Side-chain replacements in an antibody against RidA

A glutamate on a helix of the bacterial enamine deaminase RidA stood out in the site studied here, because it accepted hydrogen bonds from the backbone of an antibody loop.

RidA sequence: MPEIIKVKSGNLTEETSSYSRLVVAGDTIYVSNTAGRNYVTRELPEDVAGQARQALKNIEGALASVGASLRDVVRIRIFVPDRQDKEIVNRIIGETFKGIDPANTTLCTPLGKLELKVEFEVTAYRRRKPDEPEHRFAITLG

Starting antibody Fv: VH: QITLKESGPTLVKPTQTLTLTCTVSGFSLTDYNVHWIRQPPGKALEWLGVIGGQGWAGYNAAFMSRLTITKDNSKNQVVLTMNNMDPVDTATYYCARNQFYNVALDYWGQGTLVTVSS VL: DIQMTQSPSSLSASVGDRVTITCKASQDIFRGLAWYQQKPGKAPKLLIYDASSRQTGVPDRFSGSGYGTDFTFTISSLQPEDIATYFCQQRLIFPITFGQGTKLEIK

Computed backbone of the complex, before any changes:
């Protein structure tokens, strides 16, 4: 049976809306959509770049709590309400995940509060053996 | 070759602030988590905290009120700051990194003994 | 916090003996356990990760087993250079916690 681990961060909405910060199911880790609000200070950067970087730190902390890191991310979903912010968010993601190269979805969609300018959802996969190779191929699509 | 090395004072007085530096080589601090762990003489290892590649830091609740972990990626340095030292904080302090693809600590520094006494 | 209870606290054995050390977690940690060797005055060295996987360069005489809360570390044929303290570590969730160690001596 795959192991199931549910981690909460102490955020009240996790209790009132019945969700976890992340769920581990075997080797796969599902991280809930994550905004750029600092979990300790509750500060929210005014600009989208600041929010994006804080959201990535929040995701890193969540993954670290179960022994994973951004290098384990295989899928990222990007939610950006303002189409004009898409380029800068994608640039930050490109820098952060260089060499990791996860599957990527970007949506321009409203978020739960007007001040929220970006959120990320990630799925990670923990490899159990450090010497197991990653295989990379190039293909041509028509 | 992967190395970590702790440096800093070996003797501090009670109430003083301890600052230790972990200098790393052979890997990038943007790719790996680095942990601080201590071992009081004759006692078990105690995990103090961790700093991640993007700068998130996590702390053991027992120490978080007086503990800060920071880093400088360009200098390959991770810094532990621990305020209000007490004789019970006498220990060998280690830095160590996460093993790639799992949570084990595959490389450790040699450690530095810090004595807290009047 | 997850407590790790290790037994025995010390052990004396002869060269060639099979040595067994146990580690018990206060709650289910699945396979989230590592074993370390620490020689006097030296940093810990990782031997076993994920309960049973040997780290690269670790001799075959070292092995680990277990799942859930009960874990075993074994040296199949004790060698003189195996004098050390051995300890387990859980890494299911923060804070990382360690067993108190088992000091191994040779008769």

Numbering is sequential along each chain. The prefixes H: and L: mark heavy- and light-chain residues, and unprefixed residues belong to RidA. All structures, and every gain, loss or preservation of binding, were computed rather than measured.

In the starting model, CDR-H2 held that glutamate, E60, while H:D31 formed a salt bridge with R71. CDR-H3 reached G67, R71, R127 and P130, and CDR-L3 covered I5, V7, A64 and S65. Each trial altered the best design so far, called the template.

Trial 1. As a variant of the template, L:Y49N with L:I93V was predicted to be a weaker binder. Framework residue L:Y49 had rested against P130, and L:I93 of CDR-L3 against V7 and S65. Both replacements removed nonpolar surface, a plausible cost, but the variant could not be placed reliably on RidA and their effects could not be separated. Neither was kept.

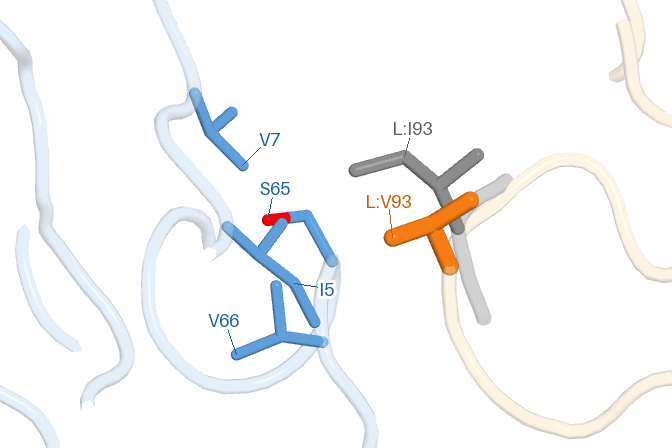
L:I93V is shown near V7 and S65, with the old side chain gray, the new one orange and target residues blue. Each close-up shows one of several predicted models, with close polar atoms joined by dashes; the text goes by what most predictions agree on, which may be fewer bonds.

Trial 2. The form bearing H:W56V and L:D50T was expected to grip RidA far less tightly. In CDR-H2, H:W56 had lain along E60, G61 and A64 and bonded to E60 through its backbone, whereas L:D50 of CDR-L2 had only grazed R128. Losing a broad ring over small helical residues seemed the likelier cause, although neither replacement was tested alone and the variant's position was uncertain. The template stood.

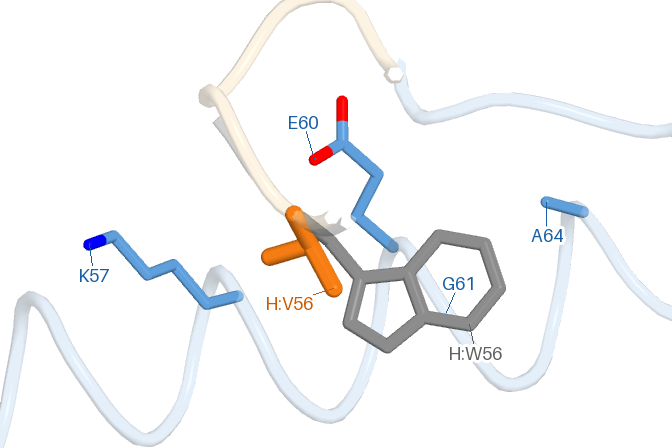
H:W56V is superimposed on the earlier pose beside E60, G61 and A64.

Trial 3. The change was H:Q54L, and the computed hold on RidA became tighter. This CDR-H2 position retained its backbone hydrogen bond to E60 and its contacts with E60 and L70, but leucine also reached L56 and T96. A nonpolar side chain probably suited this leucine-lined patch better than an amide did. The variant became the template.

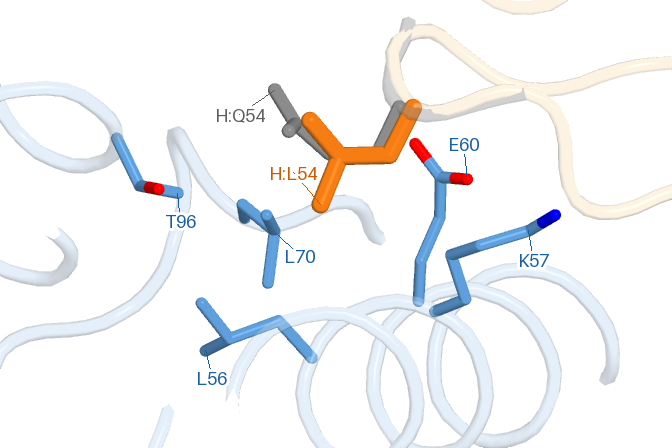
H:Q54L appears among L56, K57, E60, L70 and T96.

Trial 4. H:V103L, compared with the template, produced tighter predicted binding. Valine at this CDR-H3 position had scarcely reached V66, while leucine, one carbon longer, settled against V66 and G67. The added reach apparently outweighed a lost contact between L:I93 and S65. The replacement was carried forward.

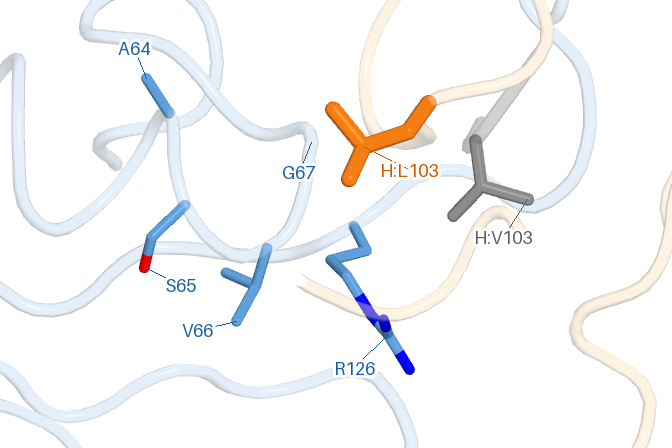
H:V103L is drawn with S65, V66, G67 and R126.

Trial 5. The H:D31V variant was modelled as about equally effective in binding. Valine in CDR-H1 still lay against R71 but could not form the aspartate's salt bridge. The charge pair may therefore have contributed little net benefit, as is common where water competes for charged groups. Aspartate was retained.

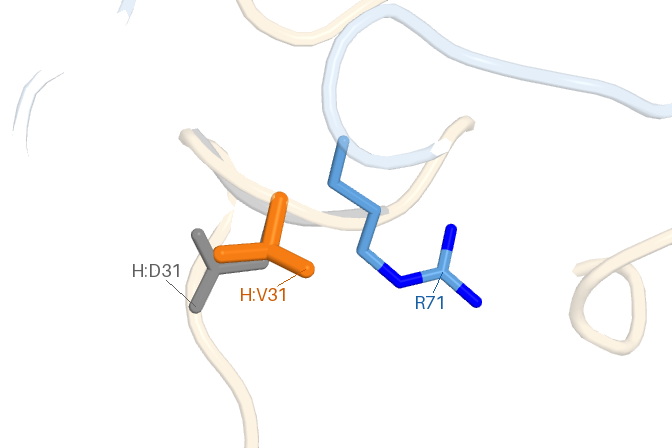
H:D31V is shown beside R71.

Trial 6. The H:F100T form was predicted to grip RidA about as tightly as the template. The CDR-H3 phenylalanine had leaned on R71 and P130, whereas threonine merely brushed G67, R71 and D72. Meanwhile, R71 lost its salt bridge with H:D31 and gained a hydrogen bond with H:Y32. Either the ring mattered little or the rearrangement compensated. The template was unchanged.

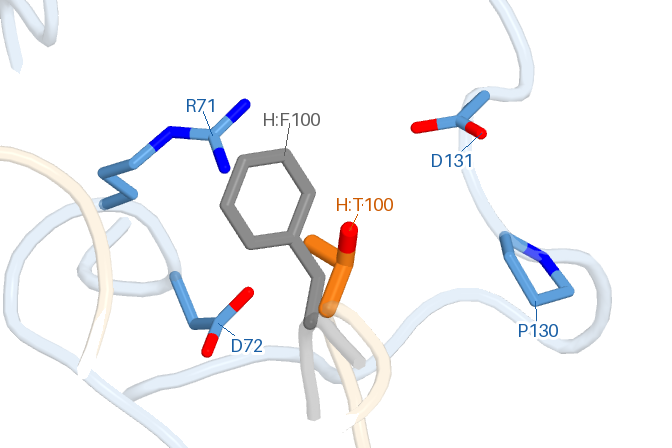
H:F100T appears with R71, D72, P130 and D131.

Trial 7. With the change H:G52R, the computed hold became far looser. This glycine had sat just within reach of E60, next to the CDR-H2 residues whose backbone bonded to it. Despite its complementary charge, arginine may have been too bulky there, although no dependable model of the complex was available to confirm this. Glycine stayed.

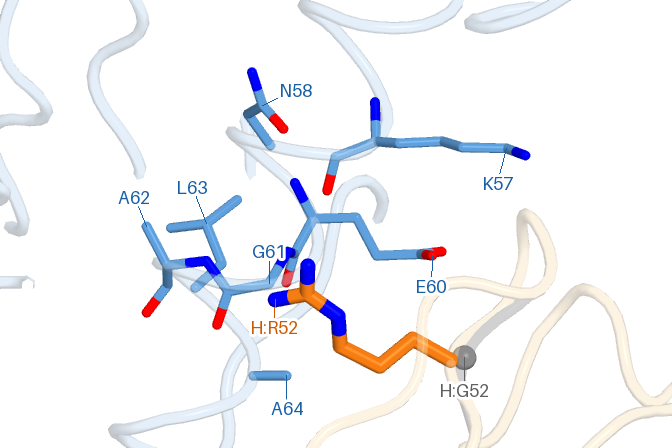
H:G52R is superimposed on the earlier pose near K57, E60, G61 and A64.

Trial 8. H:G53H together with H:F100Y produced looser predicted binding than the template. Histidine preserved the CDR-H2 backbone bond to E60. Tyrosine remained against R71 and added a hydrogen bond to it, but gave up P130. Elsewhere, H:L54 parted from T96 and L:I93 from V7. This trial alone could not assign the cost to either replacement, and both were set aside.

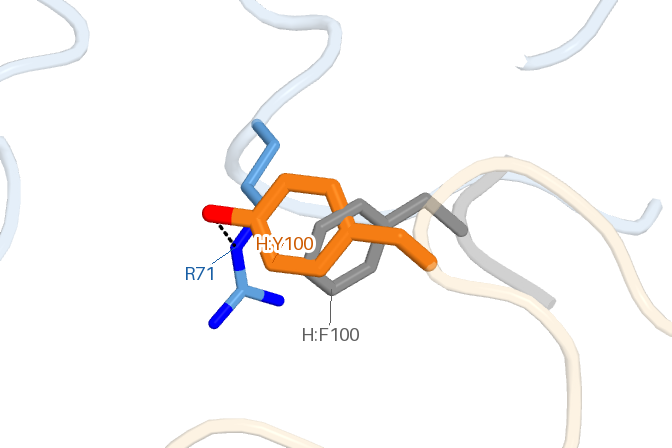
H:F100Y is shown beside R71, with the old binder superimposed on the new pose.

Trial 9. As a single variant of the template, H:G53H was predicted to be a weaker binder. The backbone bond to E60 survived and histidine added contact with L70, so the contacts did not explain the result. Glycine may have allowed a loop shape that was strained with histidine. This replacement could also have accounted for the loss in trial 8, and it was not kept.

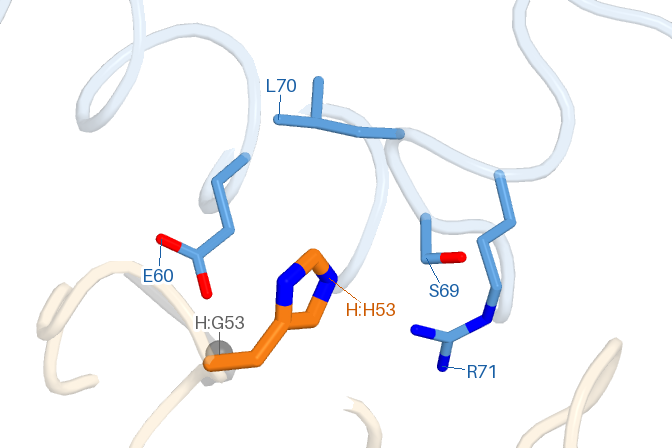
H:G53H is drawn with E60, S69, L70 and R71.

Trial 10. The form carrying L:Y49Q and L:L92T was expected to grip about as tightly as the template. Glutamine gave up the tyrosine's marginal contacts with R128 and P130. In CDR-L3, threonine met I5 as leucine had, and L:I93 regained S65. Both positions seemed to tolerate smaller, polar side chains, at least in combination. The template remained in place.

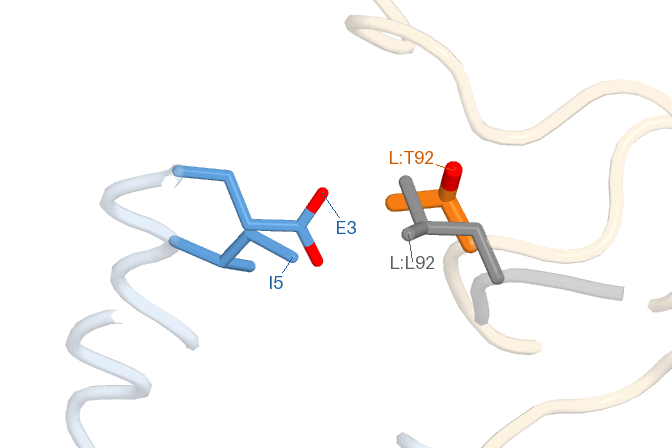
L:L92T appears beside E3 and I5.

Trial 11. The changes were H:F100G and L:F94L, and the modelled hold became tighter. Glycine surrendered the ring's contacts with R71 and P130 and only skimmed G67 and D72. Leucine in CDR-L3 preserved the contacts with A64 and S65, including a hydrogen bond between its backbone and that of S65. New hydrogen bonds joined the H:D31 backbone to S69, H:N33 to the A68 backbone, and H:N98 to the G67 backbone. Less bulk perhaps let the heavy chain settle against this target loop, though neither replacement could be credited alone. Both entered the template.

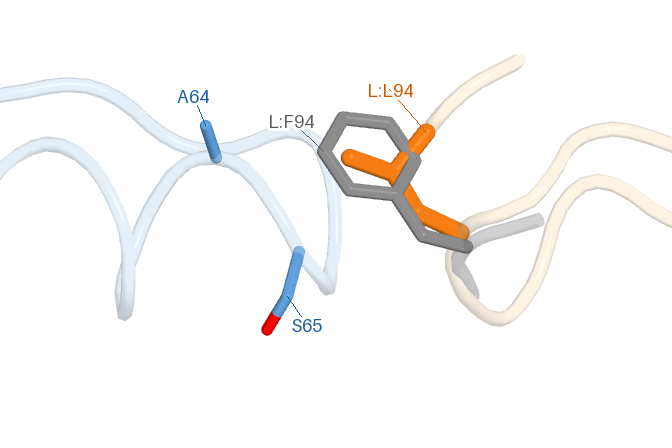
L:F94L is shown with A64 and S65.

Trial 12. H:L54K, compared with the new template, produced looser computed binding. Leucine had touched L56, K57, E60, L70 and T96. Lysine kept only E60 and L70, along with the backbone bond, and L:L94 lost A64. A charged tip was probably a poor substitute for branched nonpolar surface, even near a glutamate. Leucine was retained.

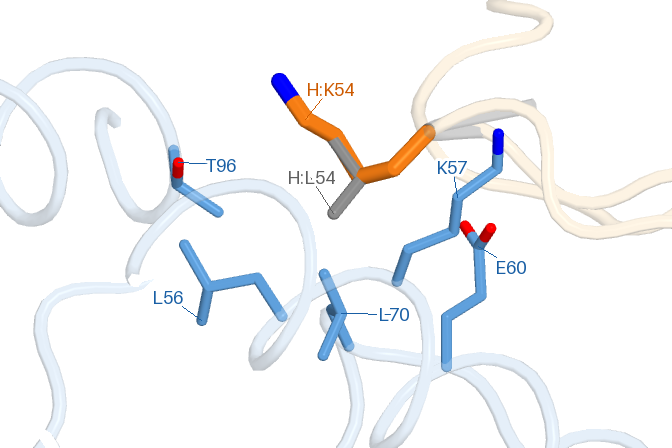
H:L54K appears among L56, K57, E60, L70 and T96.

Trial 13. The variant combining H:Y32I and L:L94I was predicted to bind about equally well. In CDR-H1, isoleucine grazed R71, where tyrosine had made no lasting contact. L:I94 kept its contact and backbone bond with S65 but left A64. H:Q99 gained P130 while H:L54 lost T96, so small gains and losses may have cancelled. Neither replacement was adopted.

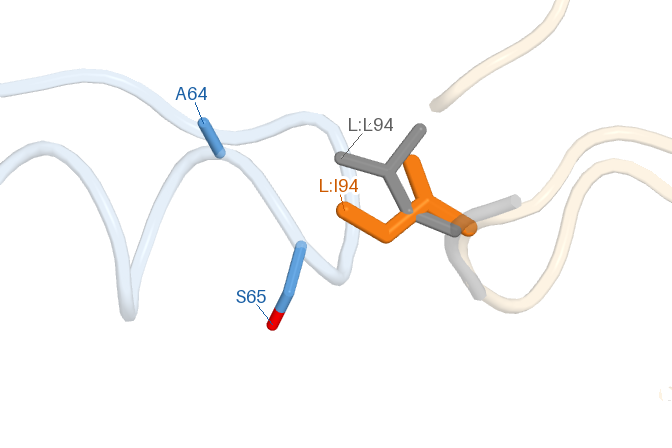
L:L94I is drawn beside A64 and S65.

Trial 14. The H:L54R form was expected to grip RidA less tightly. Of the leucine's partners, arginine retained only E60, with the backbone bond intact. The bond from H:D31 to S69 and the contact of L:L94 with A64 also disappeared. Taken with glutamine and lysine, the result suggested that this patch favored a hydrophobic side chain over a long polar one. Leucine again stayed.

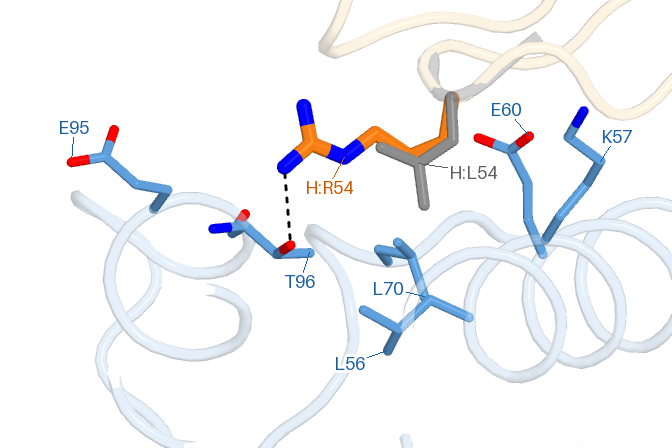
H:L54R is shown with L56, K57, E60, L70, E95 and T96.

The best design was the template from trial 11, which carried H:Q54L, H:F100G, H:V103L and L:F94L and was predicted to bind far better than the start.

Final sequence: VH: QITLKESGPTLVKPTQTLTLTCTVSGFSLTDYNVHWIRQPPGKALEWLGVIGGLGWAGYNAAFMSRLTITKDNSKNQVVLTMNNMDPVDTATYYCARNQGYNLALDYWGQGTLVTVSS VL: DIQMTQSPSSLSASVGDRVTITCKASQDIFRGLAWYQQKPGKAPKLLIYDASSRQTGVPDRFSGSGYGTDFTFTISSLQPEDIATYFCQQRLILPITFGQGTKLEIK

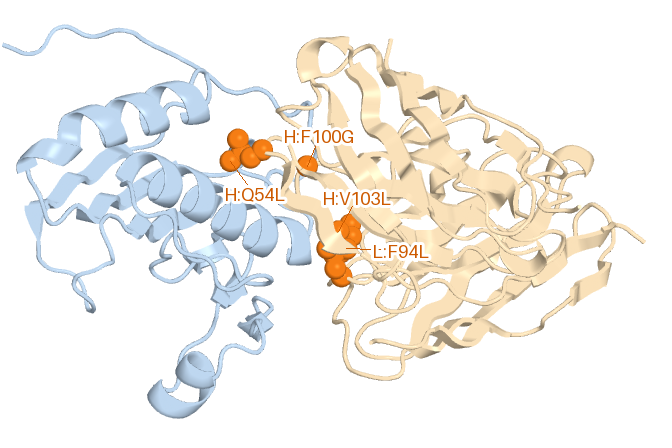
The final complex shows RidA in pale blue and the antibody in pale orange, with side chains that differ from the start as orange spheres.

Against this target, the predictions favored a CDR-H2 backbone hydrogen-bonded to E60, with leucine at H:54 against L56 and L70 and, on less direct evidence, tryptophan at H:56 over G61 and A64. They also favored leucine at H:103 against V66 and G67, and the pairing of glycine at H:100 with leucine at L:94, which came with hydrogen bonds to the loop from G67 to S69. Nonpolar L:F30, L:L92 and L:I93 covered the strand bearing I5 and V7, although threonine seemed acceptable at L:92. The salt bridge to R71 appeared dispensable. The changes to avoid were bulky residues in place of H:G52 or H:G53, polar or positively charged side chains at H:54, and probably a small side chain at H:56.